# Reading a minibinder's interface with a Haloarchaeobius ester cyclase

A tryptophan sits on a helix near the C-terminus of our target, an ester cyclase from Haloarchaeobius, offering a broad aromatic face between two aspartates. Neighboring loops and strands complete the site, which a 90-residue helical minibinder meets mainly with its first two helices.

Target sequence: MPTLSPPAQTVRERREHACSLFESRWQTGQFDPDLVTEDYQACGLTTEPTDAAGEAAAVAAVHEAFPDLRTTVRAVVCEGDFVAVHFSATGTHERPIAGVSATGEQVRTGGMVLYAFEDGLVAESRTFLDVSSLLDVWDGIDSPST

Starting binder: QIKELIRKLLKILQEAGFSFLDILEVVLLFLELKKVFKAIAESGNPDSDEKIEEVIEKLEELFPNLDEEVKEEVLEMMKEIIEELKEKAR

Structure prediction before any mutation:
Amino acid sequence: MPTLSPPAQTVRERREHACSLFESRWQTGQFDPDLVTEDYQACGLTTEPTDAAGEAAAVAAVHEAFPDLRTTVRAVVCEGDFVAVHFSATGTHERPIAGVSATGEQVRTGGMVLYAFEDGLVAESRTFLDVSSLLDVWDGIDSPST
Amino acid sequence: QIKELIRKLLKILQEAGFSFLDILEVVLLFLELKKVFKAIAESGNPDSDEKIEEVIEKLEELFPNLDEEVKEEVLEMMKEIIEELKEKAR
């Protein structure tokens, strides 16, 4: 519903839209320009903020490096024009990414994406890492020595 | 303990505004070094210094906007983590 003369986007519709965007990126690796505004910006995922195509390329690189990537939506919170998606992810590092050779290690991580809506579409995403979840991969380094 | 050292480093990087993928890259670089040190311990491969230098160089390329004092602290922490990885592999 891009025009304002009909009813405004409901909380349920906004939650579904945000989850669709998250899942298209992180579960299927697809780019869907219809879910975002023309001037969409993705922040926090890559070193510099990027547009939808740049985000799609970065996500594709992750899917390539972790062919078994599995993401799970843990919680979704909507307030006003914002939707926060809390997620967890696992994958096995089987191919190079950013020049780092495949390690064969299973990586577990989590985080949040904050989606900002404008006129029923996502105008901005901000991705945050849960550093504590990444440390589970290090069990072999610290354990089982006593 | 290596895990605690890494946690502190990653928190500093996150507070300095490092992106999700930048932090993931750091973690993967340390995992790559773990494999290299294990291989050296098993076969006696002399390439450890070259790999360490490669990691430091890649990490320095991630920090173009850090204040010099913070950058120096980060590099020292990274060196400590790398030495601990090397010692644990022996």

Every structure and outcome here comes from computation, not measurement. Each trial makes two swaps in the incumbent, the best design so far, so neither can take sole credit for the result. Swapped residues always belong to the binder, and the residues they touch to the target.

## Trial 1: L21F and D22Q

Early in helix 2, L21 lies against the target's L45 and shares a backbone hydrogen bond with it, while D22 hydrogen-bonds to T47. With these swaps, predicted affinity decreases. F21 keeps the backbone bond but shifts toward A58 and V62, and Q22 only grazes T47. The binder's S19 also loses its bonds to this loop, suggesting that larger neighbors unsettle it.

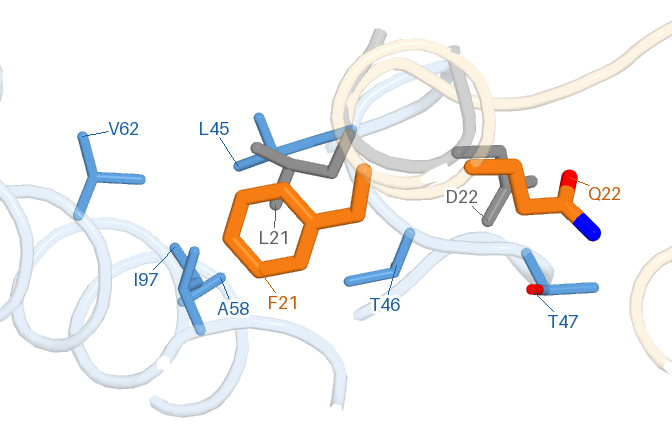
L21F and D22Q near the target's L45, T47, A58 and V62, with old side chains gray, new ones orange and target residues blue. Only one of the repeated predictions is pictured each time, with dashes for its possible hydrogen bonds; the discussion ignores those that don't recur across predictions.

## Trial 2: F30G and E32M

In mid-helix 2, F30 rests on the target's tryptophan, W138, while E32 touches V100 and hydrogen-bonds to S101. Calculations indicate that the swaps disfavor complex formation. G30 hardly reaches W138, and M32 contacts S101 and T103 without the hydrogen bond. Glycine probably costs both packing and helix stability.

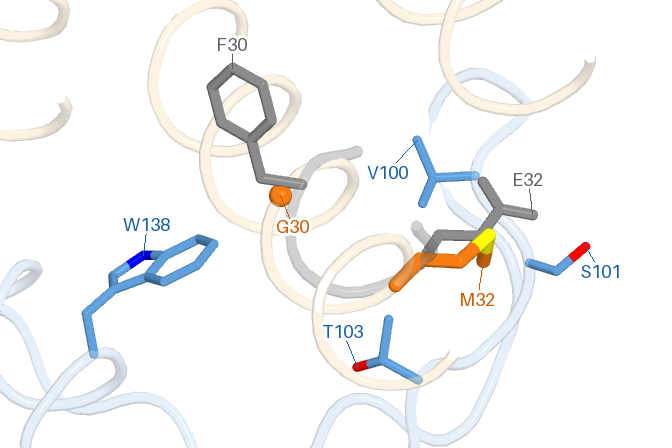
F30G and E32M beside the target's V100, S101, T103 and W138.

## Trial 3: S19H and K88Y

S19, in the loop before helix 2, hydrogen-bonds to the target's L45 and T47 backbone; K88 in helix 4 bonds to I141's backbone. This variant is a weaker predicted binder. H19 touches G44, T46 and T47 but makes neither bond, and Y88 finds no lasting partner. The lost hydrogen bonds may explain the decline.

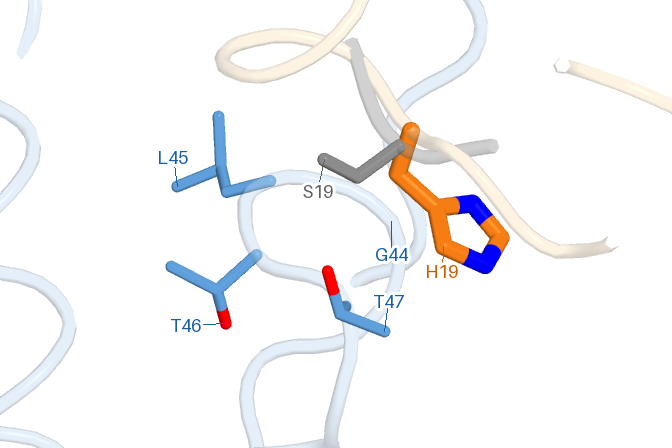
S19H against the target's G44 to T47.

## Trial 4: K3R and L29R

K3 in helix 1 contacts the target's L135 and D142 and forms a salt bridge with D139; L29 in helix 2 touches V100. The modelled design binds more strongly and becomes the incumbent. R3 gives up D142 but pairs with both D136 and D139 and bonds to L135's backbone. R29 keeps V100 and adds a bond to A98's backbone. Arginine's multiple hydrogen-bond donors plausibly suit these oxygen-rich patches.

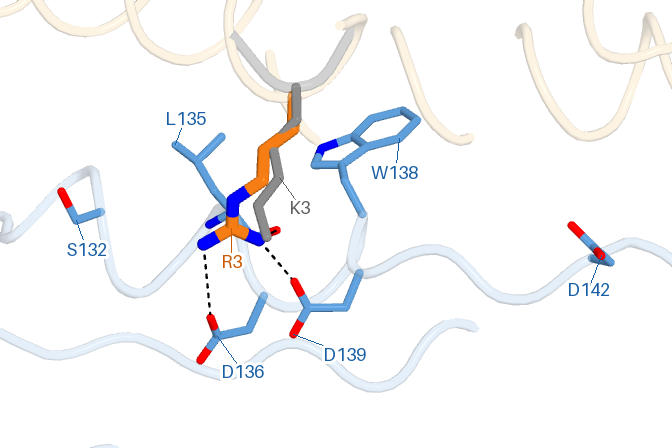
K3R among the target's L135, D136, D139 and D142.

## Trial 5: L24A and E25S

In helix 2, L24 packs against the target's F66 and E25 against A98. Shortening both lowers predicted affinity. A24 has no persistent contact, and S25 only brushes A98 and V100. Uncovering the hydrophobic F66 is a likely cost.

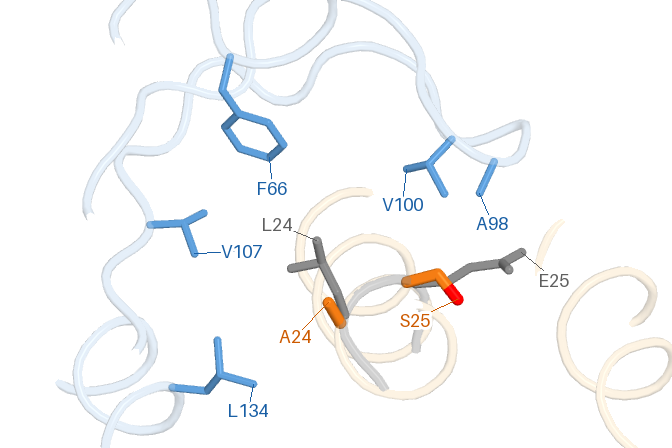
L24A and E25S near the target's F66, A98 and V100.

## Trial 6: E25R and K35R

E25 touches the target's A98, while K35, farther along helix 2, bonds to A102's backbone. The calculations indicate that these arginines disfavor binding. R25 contacts A98 and V100, R35 bonds to T103 instead, and the binder's R29 switches from A98 to G99. These exchanges do not clearly explain the loss.

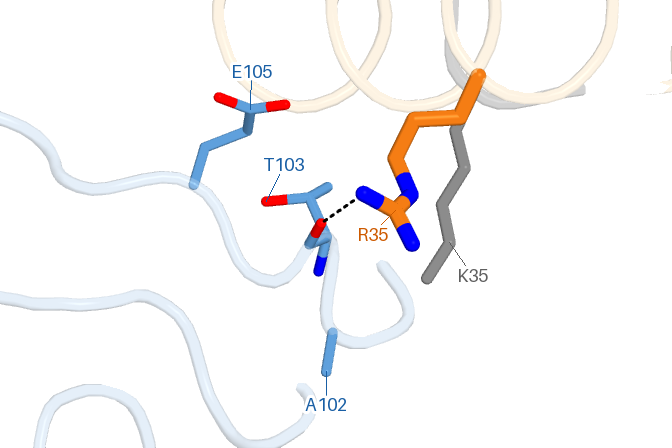
K35R beside the target's A102, T103 and E105.

## Trial 7: F20L and L31D

F20, at the start of helix 2, nestles among the target's L45, F87, T127 and L129. L31 touches T103, E105, V137 and W138. This variant is predicted to be a far weaker binder. L20 keeps its backbone bond to G44 but loses F87 and T127, while D31 abandons the packing and sits near the like-charged E105. Poorer filling and repulsion probably compound each other.

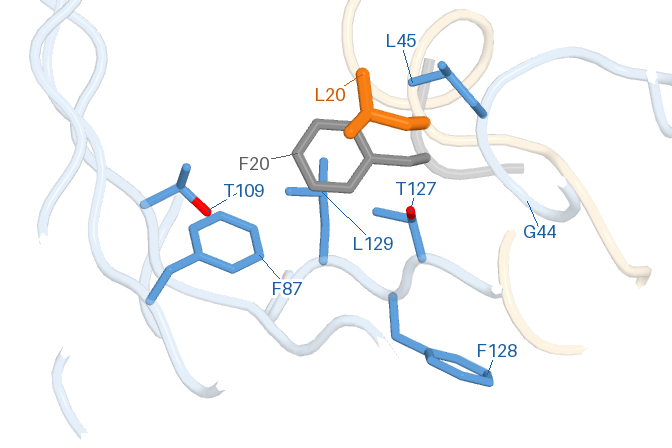
F20L among the target's G44, L45, F87, T127 and L129.

## Trial 8: R3H and I23K

R3 pairs with the target's D136 and D139, and I23 in helix 2 lies against L129 and V131. In the model, this design binds far more weakly. H3 trades both salt bridges for a hydrogen bond to D142. K23 keeps the same neighbors, but placing a charge against two hydrophobic side chains is likely expensive.

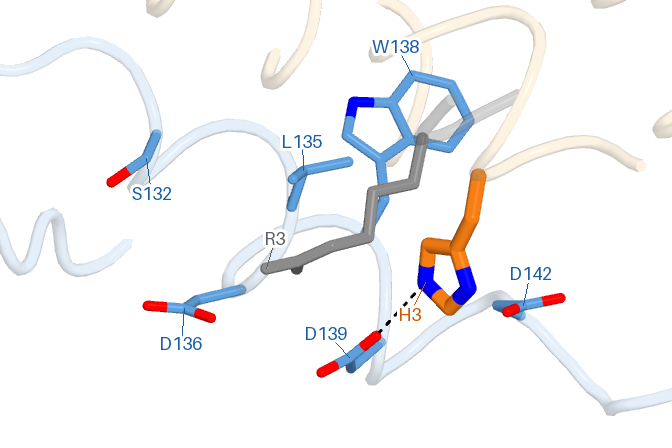
R3H near the target's D136, D139 and D142.

## Trial 9: E25K and L31T

E25 meets the target's A98, and L31 spans T103, E105, V137 and W138. Predicted affinity falls with these swaps. K25 still touches A98; T31 keeps three packing partners and hydrogen-bonds to W138. The binder's R29 and K35 lose their backbone bonds. As with aspartate, a smaller polar residue seems a poor substitute for L31.

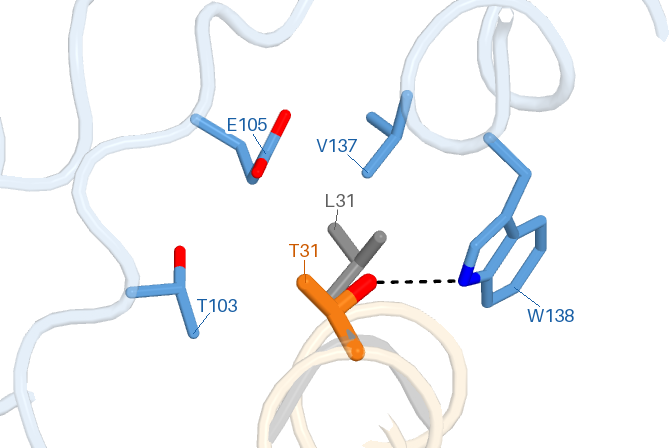
L31T beside the target's T103, E105, V137 and W138.

## Trial 10: R3H and K38Q

R3 bridges the target's D136 and D139, whereas K38 in helix 2 has no regular partner. Calculations find the swaps roughly neutral, and the incumbent stays. H3 merely touches D139, and Q38 remains free. The salt bridges thus look dispensable, which points to I23K as the main liability in trial 8 and hints that L29R mattered in trial 4.

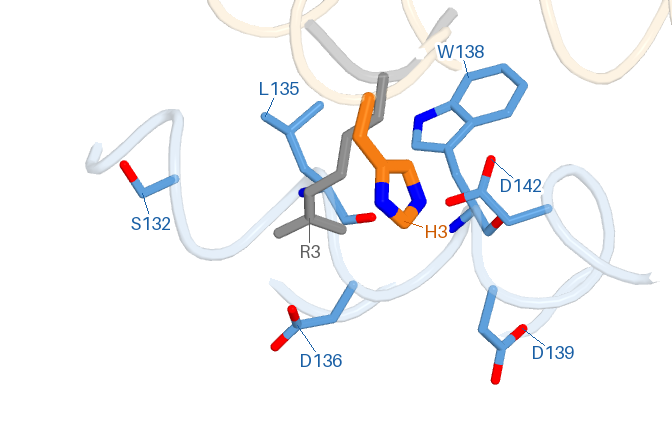
R3H alongside the target's L135, D136 and D139.

## Trial 11: K34R and P64A

K34 in helix 2 only skims the target's E105 and W138; the binder's P64, in helix 3, makes no steady contact. This variant is a stronger predicted binder and becomes the incumbent. R34 forms a salt bridge with E105 and packs against W138, as its flat, charged tip is well suited to do. A64 stays off the interface, though removing a proline might help its helix.

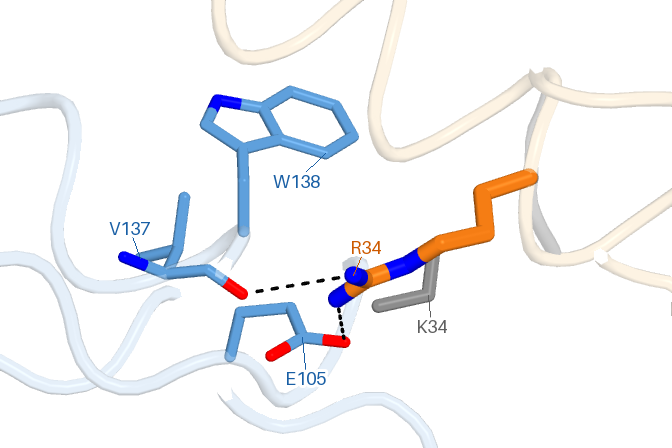
K34R beside the target's E105, V137 and W138.

## Trial 12: I6M and F30L

I6 in helix 1 touches the target's L135 and W138, and F30 also meets W138. The design is expected to bind about as strongly as the incumbent, which is retained. M6 and L30 keep the same partners, although the binder's R34 slips off W138. Hydrophobic bulk apparently suffices here, without an aromatic ring.

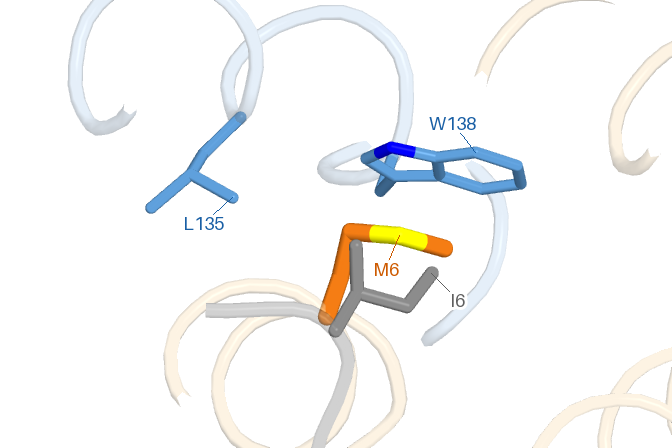
I6M against the target's L135 and W138.

## Trial 13: L10R and L21G

L10 in helix 1 rests on the target's V131, and L21 on L45. After these swaps, predicted affinity drops sharply. R10 still reaches V131, bringing charge to a nonpolar spot. G21 retains only the backbone bond, and the binder's S19 again loses its bonds to the loop. Leucine may help seat that whole segment.

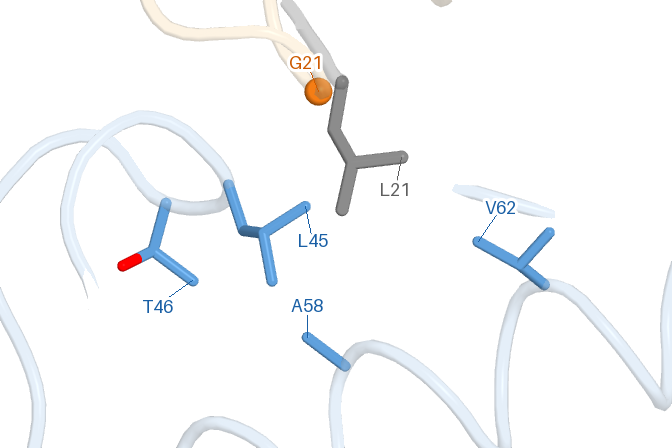
L21G near the target's L45, T46, A58 and V62.

## Trial 14: F20Y and K51E

F20 now packs against the target's L45, T127 and L129, while the binder's K51, in helix 3, grazes S101. The calculations show little effect on complex formation, so the incumbent stands. Y20 keeps those contacts, reaches F87 and hydrogen-bonds to T109; E51 has no stable partner. Set beside F20L, this suggests the ring matters more than an extra hydrogen bond.

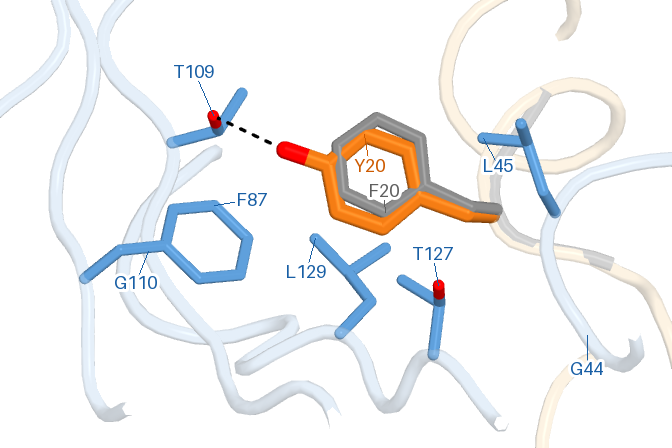
F20Y among the target's L45, F87, T109, T127 and L129.

## Trial 15: Q14I and S19W

Q14 in helix 1 bonds to the target's L129 backbone, and S19 to that of L45 and T47. The variant is a much weaker binder by prediction. I14 cannot make the side-chain bond and scarcely touches V131. W19 spreads over G44, T46 and T47 but bonds only to T47. As with histidine, added bulk seems not to replace serine's pair of bonds.

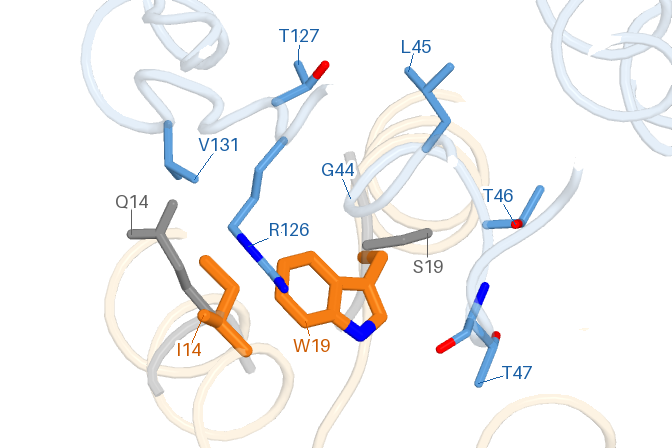
Q14I and S19W near the target's G44 to T47 and V131.

## Trial 16: K38R and D49Q

K38 lightly brushes the target's I141, and the binder's D49, in helix 3, has no consistent contact. The modelled design binds about as well as the incumbent, which remains. R38 and Q49 are just as peripheral, probably explaining the indifference.

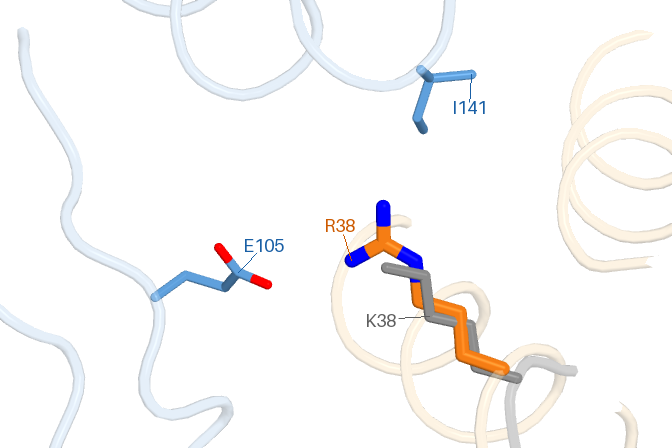
K38R near the target's E105 and I141.

## Trial 17: R7L and L21K

R7 in helix 1 hydrogen-bonds to the target's S132 and touches L135; L21 packs against L45. With these swaps, computed affinity falls steeply. L7 contacts V131, S132 and L135 but loses the hydrogen bond. K21 keeps only its backbone bond. Like phenylalanine and glycine, it gives up packing on L45, a plausible shared cause.

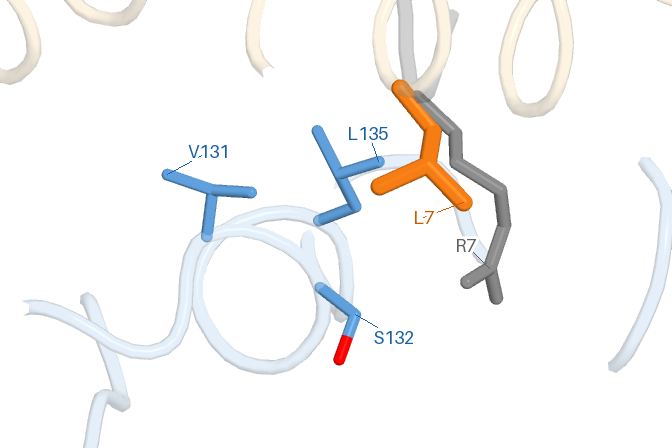
R7L beside the target's V131, S132 and L135.

## The final design

The best design comes from trial 11 and carries K3R, L29R, K34R and P64A. It is predicted to bind far better than the start, with a confidently modelled interface.

Final binder: QIRELIRKLLKILQEAGFSFLDILEVVLRFLELRKVFKAIAESGNPDSDEKIEEVIEKLEELFANLDEEVKEEVLEMMKEIIEELKEKAR

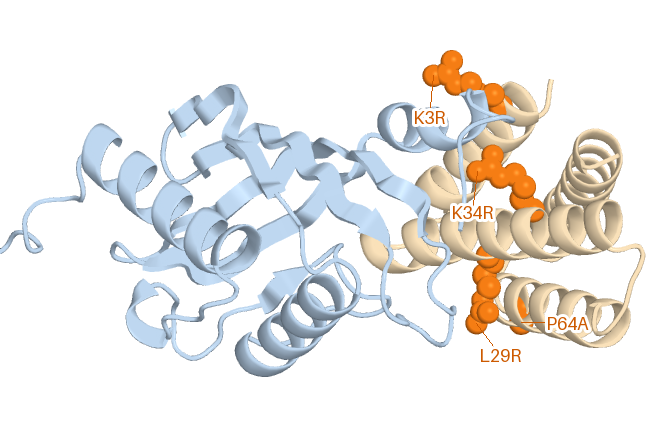
The whole final complex, with the target pale blue, the binder pale orange and side chains that differ from the start as orange spheres.

## What this target wants

The predictions favor a hydrophobic spine along binder helix 2: an aromatic ring at 20, leucine at 21 against the target's L45, nonpolar residues at 23 and 24 against L129, V131 and F66, and leucine at 31 beside V137 and W138. Binder positions 6 and 30 accept alternative bulky hydrophobes against W138.

Around that spine, they favor keeping the binder's Q14, S19 and D22 for their hydrogen bonds, with arginine at 29 for the target's A98 backbone and at 34 for E105 and W138. Binder positions 3, 38, 49 and 51 look more forgiving.

They disfavor glycine at packing positions, bulk at 19, charge at 10, 21 or 23, and especially an acid at 31 near the target's E105. Because every swap had a partner, these preferences remain inferences.